# Substitutions in a nanobody aimed at phosphoglycolate phosphatase

The target is phosphoglycolate phosphatase from an unclassified Okeania, possibly just one domain of it.

Target sequence: MAKIRLLKISKTENIQPEEIVYIGDEARDISASKKAKVKVIAVTWGFNSREVLSDYQPDALVDKPEELMAVINNF

Starting nanobody, numbered sequentially along the chain: QVQLVESGGGLVQAGGSLRLSCAASGSSFDYLLMGWYRQAPGKQRELVAAILFLGSIYYADSVKGRFTLSRDNAKNTVYLQMNSLKPEDTAVYYCNVLTDRPYWGQGTQVTVSS

The two are predicted to dock like this:
């Protein structure tokens, strides 16, 4: 099953795809996000290993939850 | 504004159990992450456990197998079940909720006596 998360980065009513960040822990989350042209953060503490996730070239690869906000803010 | 209501904590003998809870309300954003940090005297605050909106759960190595984080989505509440407590778990435990920005609870003392 795909894990889908839409993170609302902008407070405006019109949210563009560039304002959406998907966060997932499986390779298929990365593939689906790339197809949708949505940025993707892969977290390494869930389903797939760091090595597997890295091979799918996510926009960011995160090892700890406290890194998430810093990564999101740099997009 | 996000409001956090923490409960639980207290004094317990080594080997005992405690359950912490944190209920969040008032956000116009999704709750990206909910969880717990702790800080012992003279030490830096450390992440204990956190759950992402989509269900992935992180645990610090020092608590794996002893602590269980769970979430009640209908109440936007997370629970930290702390079993097999050790004196080293003595700390102030802080609820942490991340939306578009981080929010912190006031902290709850957990003291584990030997």
């Amino acid at each position: 099953m795909a894990k889908i998360r839409l993170l609302k980065i902008s407070k405006t009513e019109n949210i563009q795809p560039e304002e959406i960040v998907y966060i997932g822990d499986e390779a298929r989350d990365i593939s689906a996000s790339k197809k949708a042209k949505v940025k993707v953060i892969a977290v390494t503490w869930g389903f797939n290993s760091r090595e597997v996730l890295s091979d799918y070239q996510p926009d960011a690869l995160v090892d700890k939850p406290e890194e998430l906000m810093a990564v999101i803010n740099n997009f | 504004q996000v409001q956090l209501v923490e409960s639980g904590g207290g004094l317990v003998q080594a080997g005992g159990s405690l359950r912490l809870s944190c209920a969040a309300s008032g956000s116009s954003f999704d709750y990206l992450l909910m969880g717990w940090y702790r800080q012992a005297p003279g030490k830096q605050r450390e992440l204990v456990a956190a759950i992402l909106f989509l269900g992935s759960i992180y645990y610090a190595d020092s608590v794996k197998g002893r602590f269980t984080l769970s979430r009640d989505n209908a109440k936007n509440t997370v629970y930290l079940q702390m079993n097999s407590l050790k004196p080293e778990d003595t700390a102030v435990y802080y609820c942490n909720v991340l939306t578009d920005r981080p929010y912190w609870g006031q902290g709850t003392q957990v003291t584990v006596s030997s």

All structures and outcomes here are computed predictions, and none comes from a binding assay.

## Step 1

The starting nanobody has no reliably modelled position on the target, so its residues have no known partners. True or false: F29->I and D30->R in its CDR1, with F53->H in CDR2, are predicted to favor binding.

False; they are predicted to disfavor it. The variant also lacks a dependable placement. Giving up two phenylalanines may remove useful nonpolar surface, but no contacts confirm this.

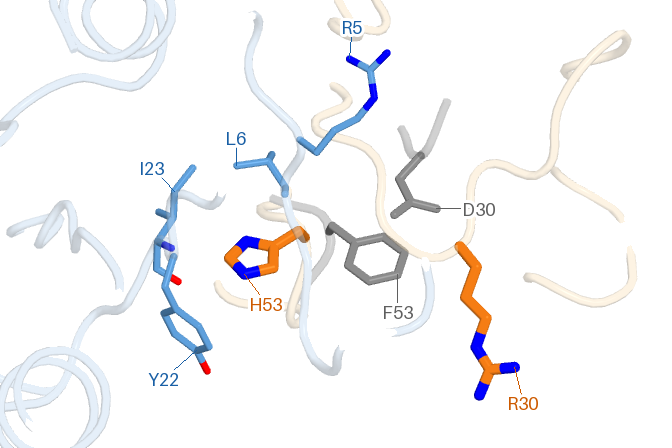
Binder substitutions F53->H and D30->R, with old side chains gray, new ones orange and target residues R5, L6, Y22 and I23 blue. Throughout, dashed lines are the polar contacts of just the one model drawn; the text follows the consensus of the predictions, so the two can differ.

## Step 2

L52->H, F53->W and L54->G alter three consecutive hydrophobic CDR2 residues, none with an established contact. For predicted binding, is this variant an upgrade or a downgrade?

A downgrade. Its position remains uncertain. Histidine is more polar than leucine and glycine has no side chain, so the loop may have less to bury despite the larger tryptophan.

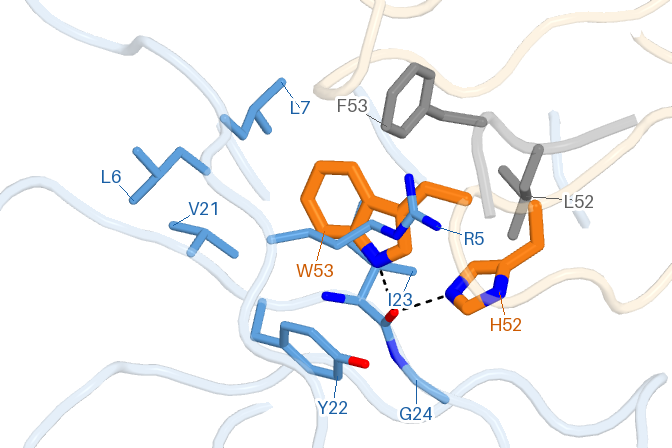
Binder L52->H and F53->W with target residues R5 to L7 and V21 to G24.

## Step 3

Binder Y58 in CDR2 and D100 in CDR3 likewise have no known partners. Is predicted binding worse or better with Y58->V and D100->Y?

Worse. One loop loses an aromatic ring, and the other trades a charge for one. With no trustworthy complex, neither substitution can be singled out.

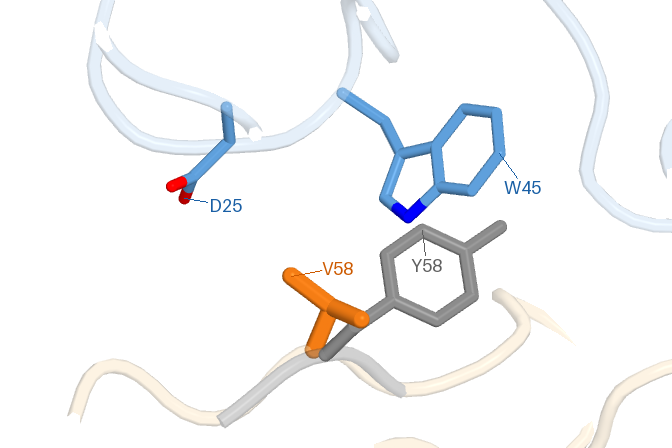
Binder Y58->V in superimposed designs, with target D25 and W45.

## Step 4

Binder S56 is a small polar CDR2 residue without an assigned contact. True or false: compared with the working design, S56->K changes predicted binding very little.

False; predicted binding deteriorates. The long, positively charged lysine is the only difference, but the binder still has no settled placement to show why.

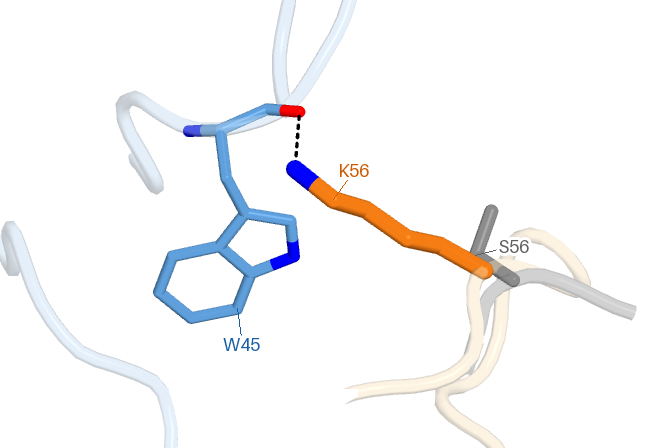
Binder S56->K in superimposed designs, with target W45.

## Step 5

L32->W in CDR1 and L98->F in CDR3 exchange two leucines, whose partners are unknown, for aromatics. Do they leave the nanobody binding better or worse in the model?

Worse, and the docking stays unresolved. Extra hydrophobic bulk does not appear to be enough by itself, so the working design remains the starting sequence.

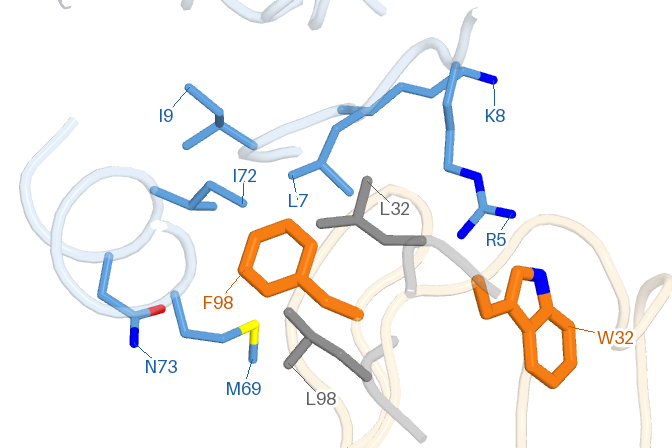
Binder L32->W and L98->F with target residues including R5, I9, M69 and I72.

## Step 6

L54->Y and Y58->W enlarge two CDR2 side chains that have no defined contacts. Do they make the nanobody bind better in the model?

Yes, predicted binding goes up greatly, and this becomes the working design. The complex is now well defined: binder Y54 rests against target K3 and I23, and binder W58 against target W45 and P65. Flat rings suit the carbon stretch of a lysine and the faces of tryptophan and proline, so they plausibly anchor the loop at two points. The credit belongs to the pair.

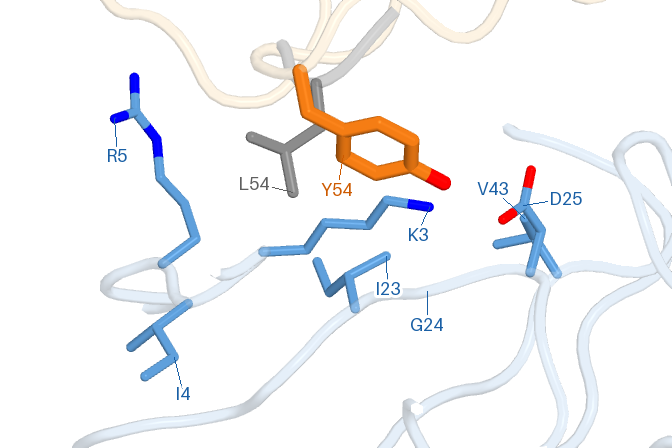
Binder L54->Y with target residues including K3, I23, G24 and D25.

## Step 7

Binder L32 grazes target R5, I23, M69 and I72, Y54 lies against K3 and I23, and T99 in CDR3 brushes M69. True or false: L32->F, Y54->L and T99->S are together expected to favor binding.

False; they are expected to disfavor it. F32 fits against target L6 and I23, and S99 still brushes M69, but L54 only skims Y22. Binder L33 also loses target P65. Removing the tyrosine is a likely cost, though it is not tested alone.

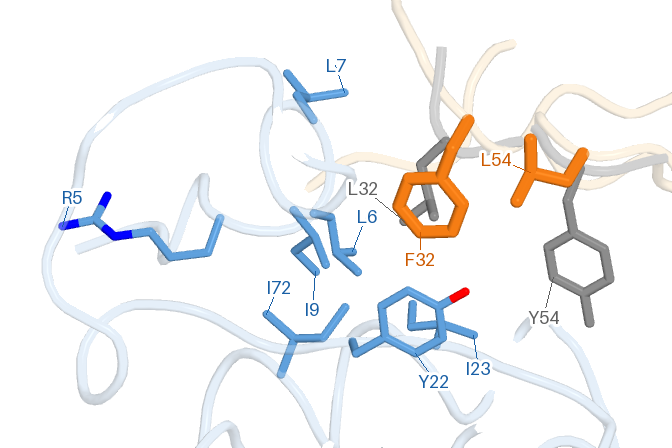
Binder L32->F and Y54->L with target residues including R5, L6, Y22 and I23.

## Step 8

Binder S27 in CDR1 has no lasting contact, while S56 hydrogen-bonds to target W45. For predicted binding, is the variant with S27->Y and S56->G an upgrade or a downgrade?

A downgrade. Y27 reaches target K11, but G56 holds on to nothing. Binder Y54 also loses K3 and I23, and binder L98 loses M69. A flexible glycine may loosen CDR2, costing more than the new contact returns.

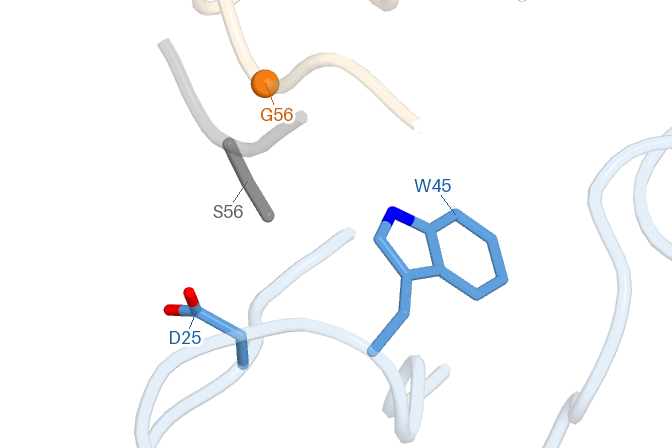
Binder S56->G with target D25 and W45.

## Step 9

In CDR2, I57 lightly touches target W45, and W58 sits against W45 and P65. Is predicted binding worse or better with I57->G and W58->I?

Much worse. The model can no longer place the binder with confidence. Branched isoleucine probably cannot replace a broad ring against W45 and P65, and the neighboring glycine may unsettle the loop too.

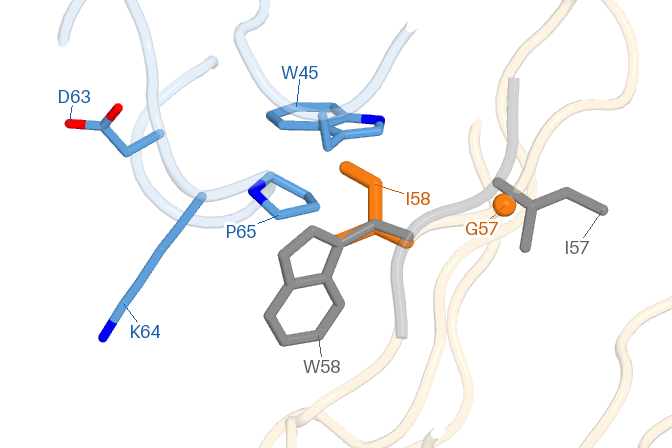
Binder W58->I and I57->G in superimposed designs, with target W45, D63, K64 and P65.

## Step 10

Binder L32 only grazes target R5, I23, M69 and I72, S56 hydrogen-bonds to W45, and I57 brushes W45. True or false: L32->F, S56->L and I57->V change predicted binding very little.

False; predicted binding improves, and all three join the working design. F32 presses against target R5, I23 and I72, L56 covers D25, W45 and G46, and V57 keeps the light touch on W45. Binder L33 gains target L68, while binder L52, F53 and L98 lose their packing with W45, I4 and M69 respectively.

Fuller nonpolar packing at 32 and 56 probably outweighs these losses and the hydrogen bond. F32 also appears in step 7, there without Y54, so its value may depend on the accompanying residues.

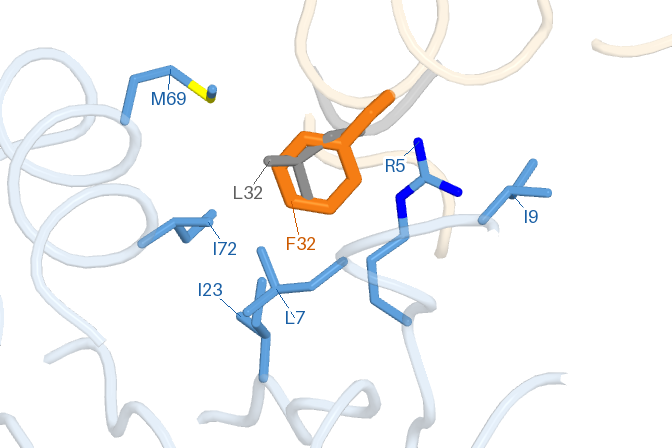
Binder L32->F with target residues including R5, I23, M69 and I72.

## Step 11

Binder L56 lies across target D25, W45 and G46. Does L56->T leave predicted binding better or worse than in the working design?

Far worse. T56 forms a hydrogen bond to target D25 but gives up the leucine's packing. This lone substitution suggests that covering the patch matters more than one polar bond, which must compete with water.

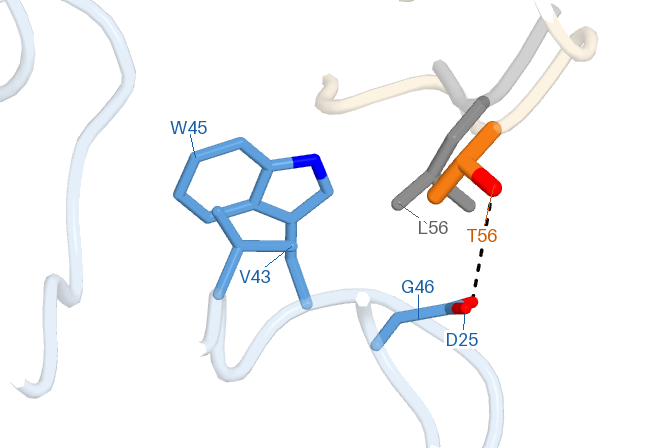
Binder L56->T with target D25, V43, W45 and G46.

## Step 12

Binder L33, in CDR1, nestles against target P65 and L68. Does L33->R improve binding in the model?

No, it is predicted to bind much worse, and its placement becomes unreliable. Both of the leucine's partners are nonpolar helix residues. Arginine would probably bring a long, charged side chain to a surface that cannot compensate for the water it sheds.

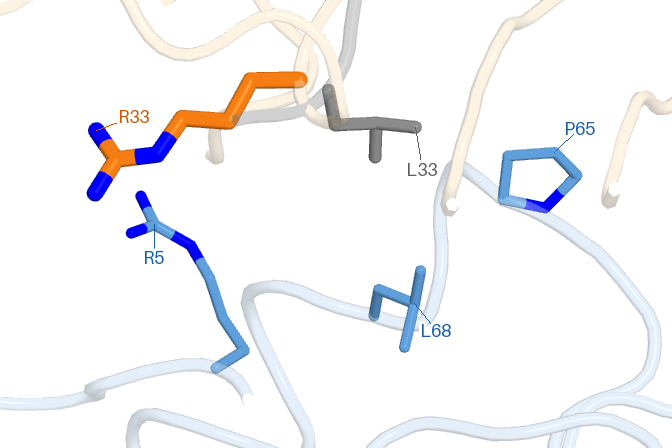
Binder L33->R in superimposed designs, with target R5, P65 and L68.

## Step 13

Binder F32 contacts target R5, I23 and I72, while L52 in CDR2 skims I23, W45 and L68. True or false: F32->R with L52->I is predicted to favor binding.

False; the pair is predicted to disfavor it. I52 settles against target V43 and W45, but R32 finds no stable partner, and binder L33 loses P65. Arginine seems poorly suited to a site made of two isoleucines and another positive charge, which may mask any benefit from I52.

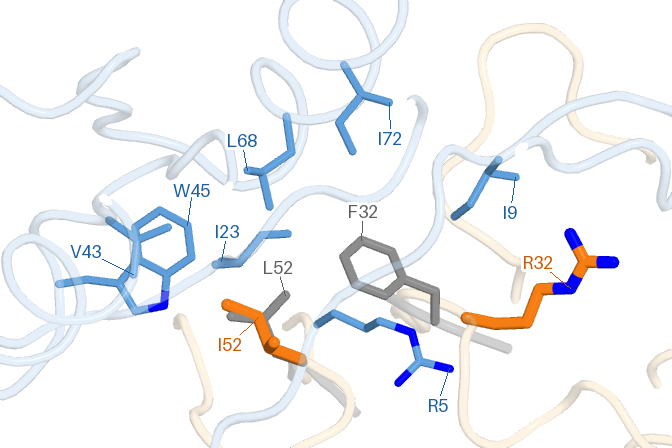
Binder F32->R and L52->I with target residues including R5, I23, V43 and W45.

## Step 14

Binder S28 in CDR1 has no persistent contact, F32 meets target R5, I23 and I72, and L56 meets D25, W45 and G46. For predicted binding, are S28->I, F32->A and L56->D together an upgrade or a downgrade?

A large downgrade. Neither I28 nor A32 engages the target, and D56 puts a negative charge close to target D25. Binder L52 gains W45, while L33 loses L68. Repulsion and the loss of two packing side chains probably both contribute.

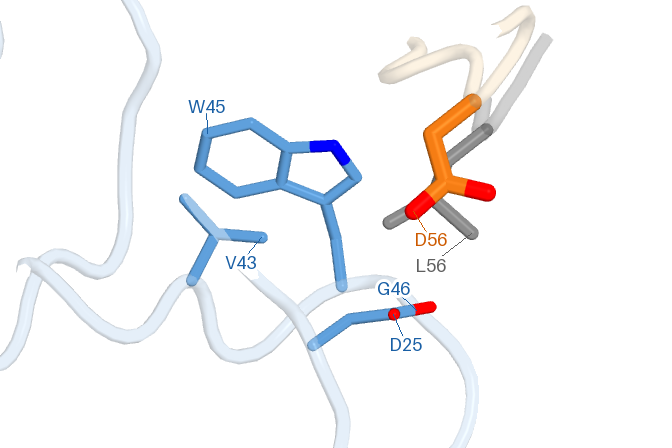
Binder L56->D with target D25, V43, W45 and G46.

## Step 15

Binder V57 brushes target W45, W58 rests on W45 and P65, and L98 in CDR3 leans on P65. Is predicted binding worse or better with V57->T, W58->Y and L98->G?

Neither; it is about unchanged, and the working design stays. T57 still brushes target W45, Y58 keeps both W45 and P65, and G98 just reaches M69. Either ring seems to serve at 58, and 57 and 98 look tolerant, although opposing effects could cancel.

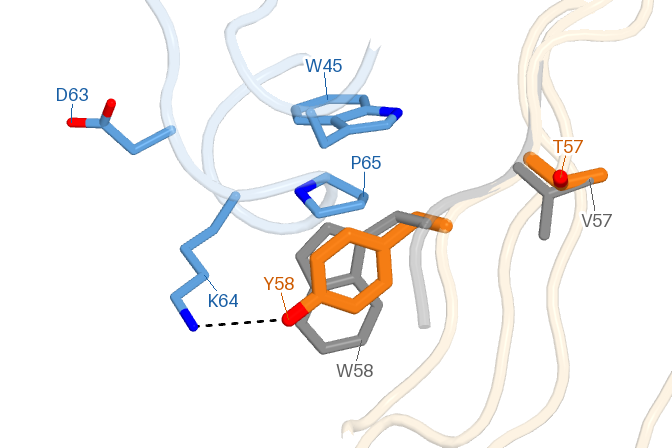
Binder W58->Y and V57->T with target W45, D63, K64 and P65.

## Step 16

Binder F32 sits against target R5, I23 and I72, and L56 against D25, W45 and G46. True or false: F32->W with L56->W changes predicted binding very little.

False; predicted binding deteriorates sharply, and no convincing complex remains. Tryptophan may be too bulky for one or both sites. W32 also features in the setback of step 5, but neither variant isolates it.

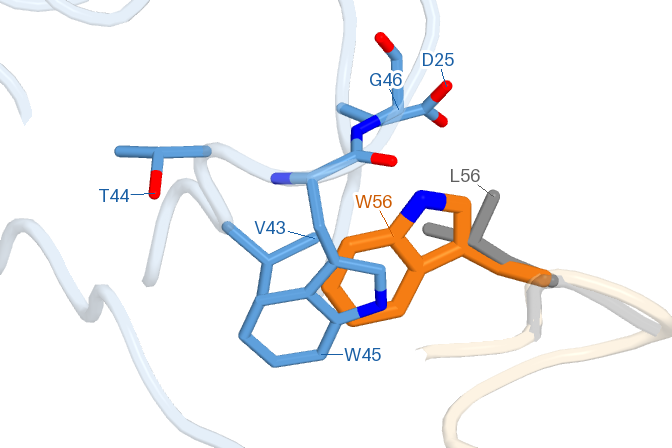
Binder L56->W in superimposed designs, with target D25 and V43 to G46.

## Step 17

Binder D100, in CDR3, hydrogen-bonds to target N73. Does D100->G leave predicted binding better or worse than in the working design?

Better, and the substitution is kept. G100 has no lasting contact with the target, so its contacts do not explain the gain. Removing a charge or freeing the backbone might help the loop settle, but that is conjecture.

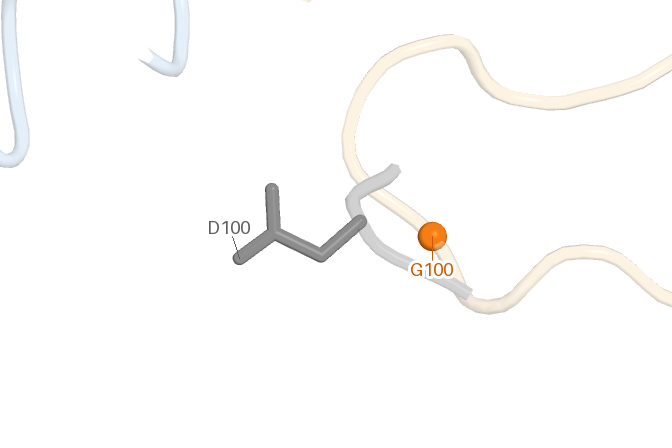
Binder D100->G in superimposed designs, with no target residue near enough to be drawn.

## The final design and what the target wants

The best design overall carries L32->F, L54->Y, S56->L, I57->V, Y58->W and D100->G. It forms a well-defined modelled complex and is predicted to bind far better than the starting nanobody.

Final sequence: QVQLVESGGGLVQAGGSLRLSCAASGSSFDYFLMGWYRQAPGKQRELVAAILFYGLVWYADSVKGRFTLSRDNAKNTVYLQMNSLKPEDTAVYYCNVLTGRPYWGQGTQVTVSS

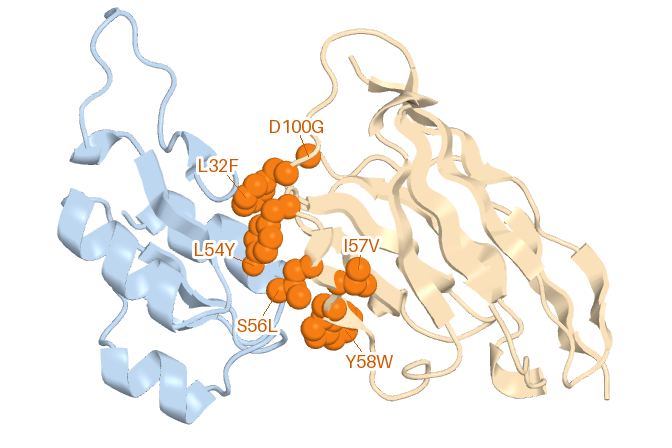
The whole final complex, with the target pale blue, the binder pale orange and side chains that differ from the start as orange spheres.

The predictions favor a largely hydrophobic binding face led by CDR2. They favor tyrosine at binder position 54, which finally lies against target K3 and G24 and hydrogen-bonds to D25. Position 56 does best with leucine over target D25, W45 and G46, and position 58 with tryptophan or tyrosine against W45 and P65. Binder L52 adds a contact with target V43, and F53 with K3 and I23.

In CDR1, the predictions favor phenylalanine at 32, against target R5, I23, L68 and I72, and leucine at 33, against P65. Binder D30 forms a salt bridge with target R5. Framework residues Y37 and L47, with A50, L98 and T99, complete the contact along target P65, E66 and M69. At 100, glycine is preferred to aspartate.

The clearest things to avoid, each predicted to weaken binding on its own, are arginine at 33 and threonine or lysine at 56. Evidence from combined substitutions also argues against aspartate, glycine or tryptophan at 56, alanine, arginine or tryptophan at 32, and aliphatic residues at 54 or 58. Across these steps, the predictions reward nonpolar side chains of fitting size more than added bulk or an isolated hydrogen bond.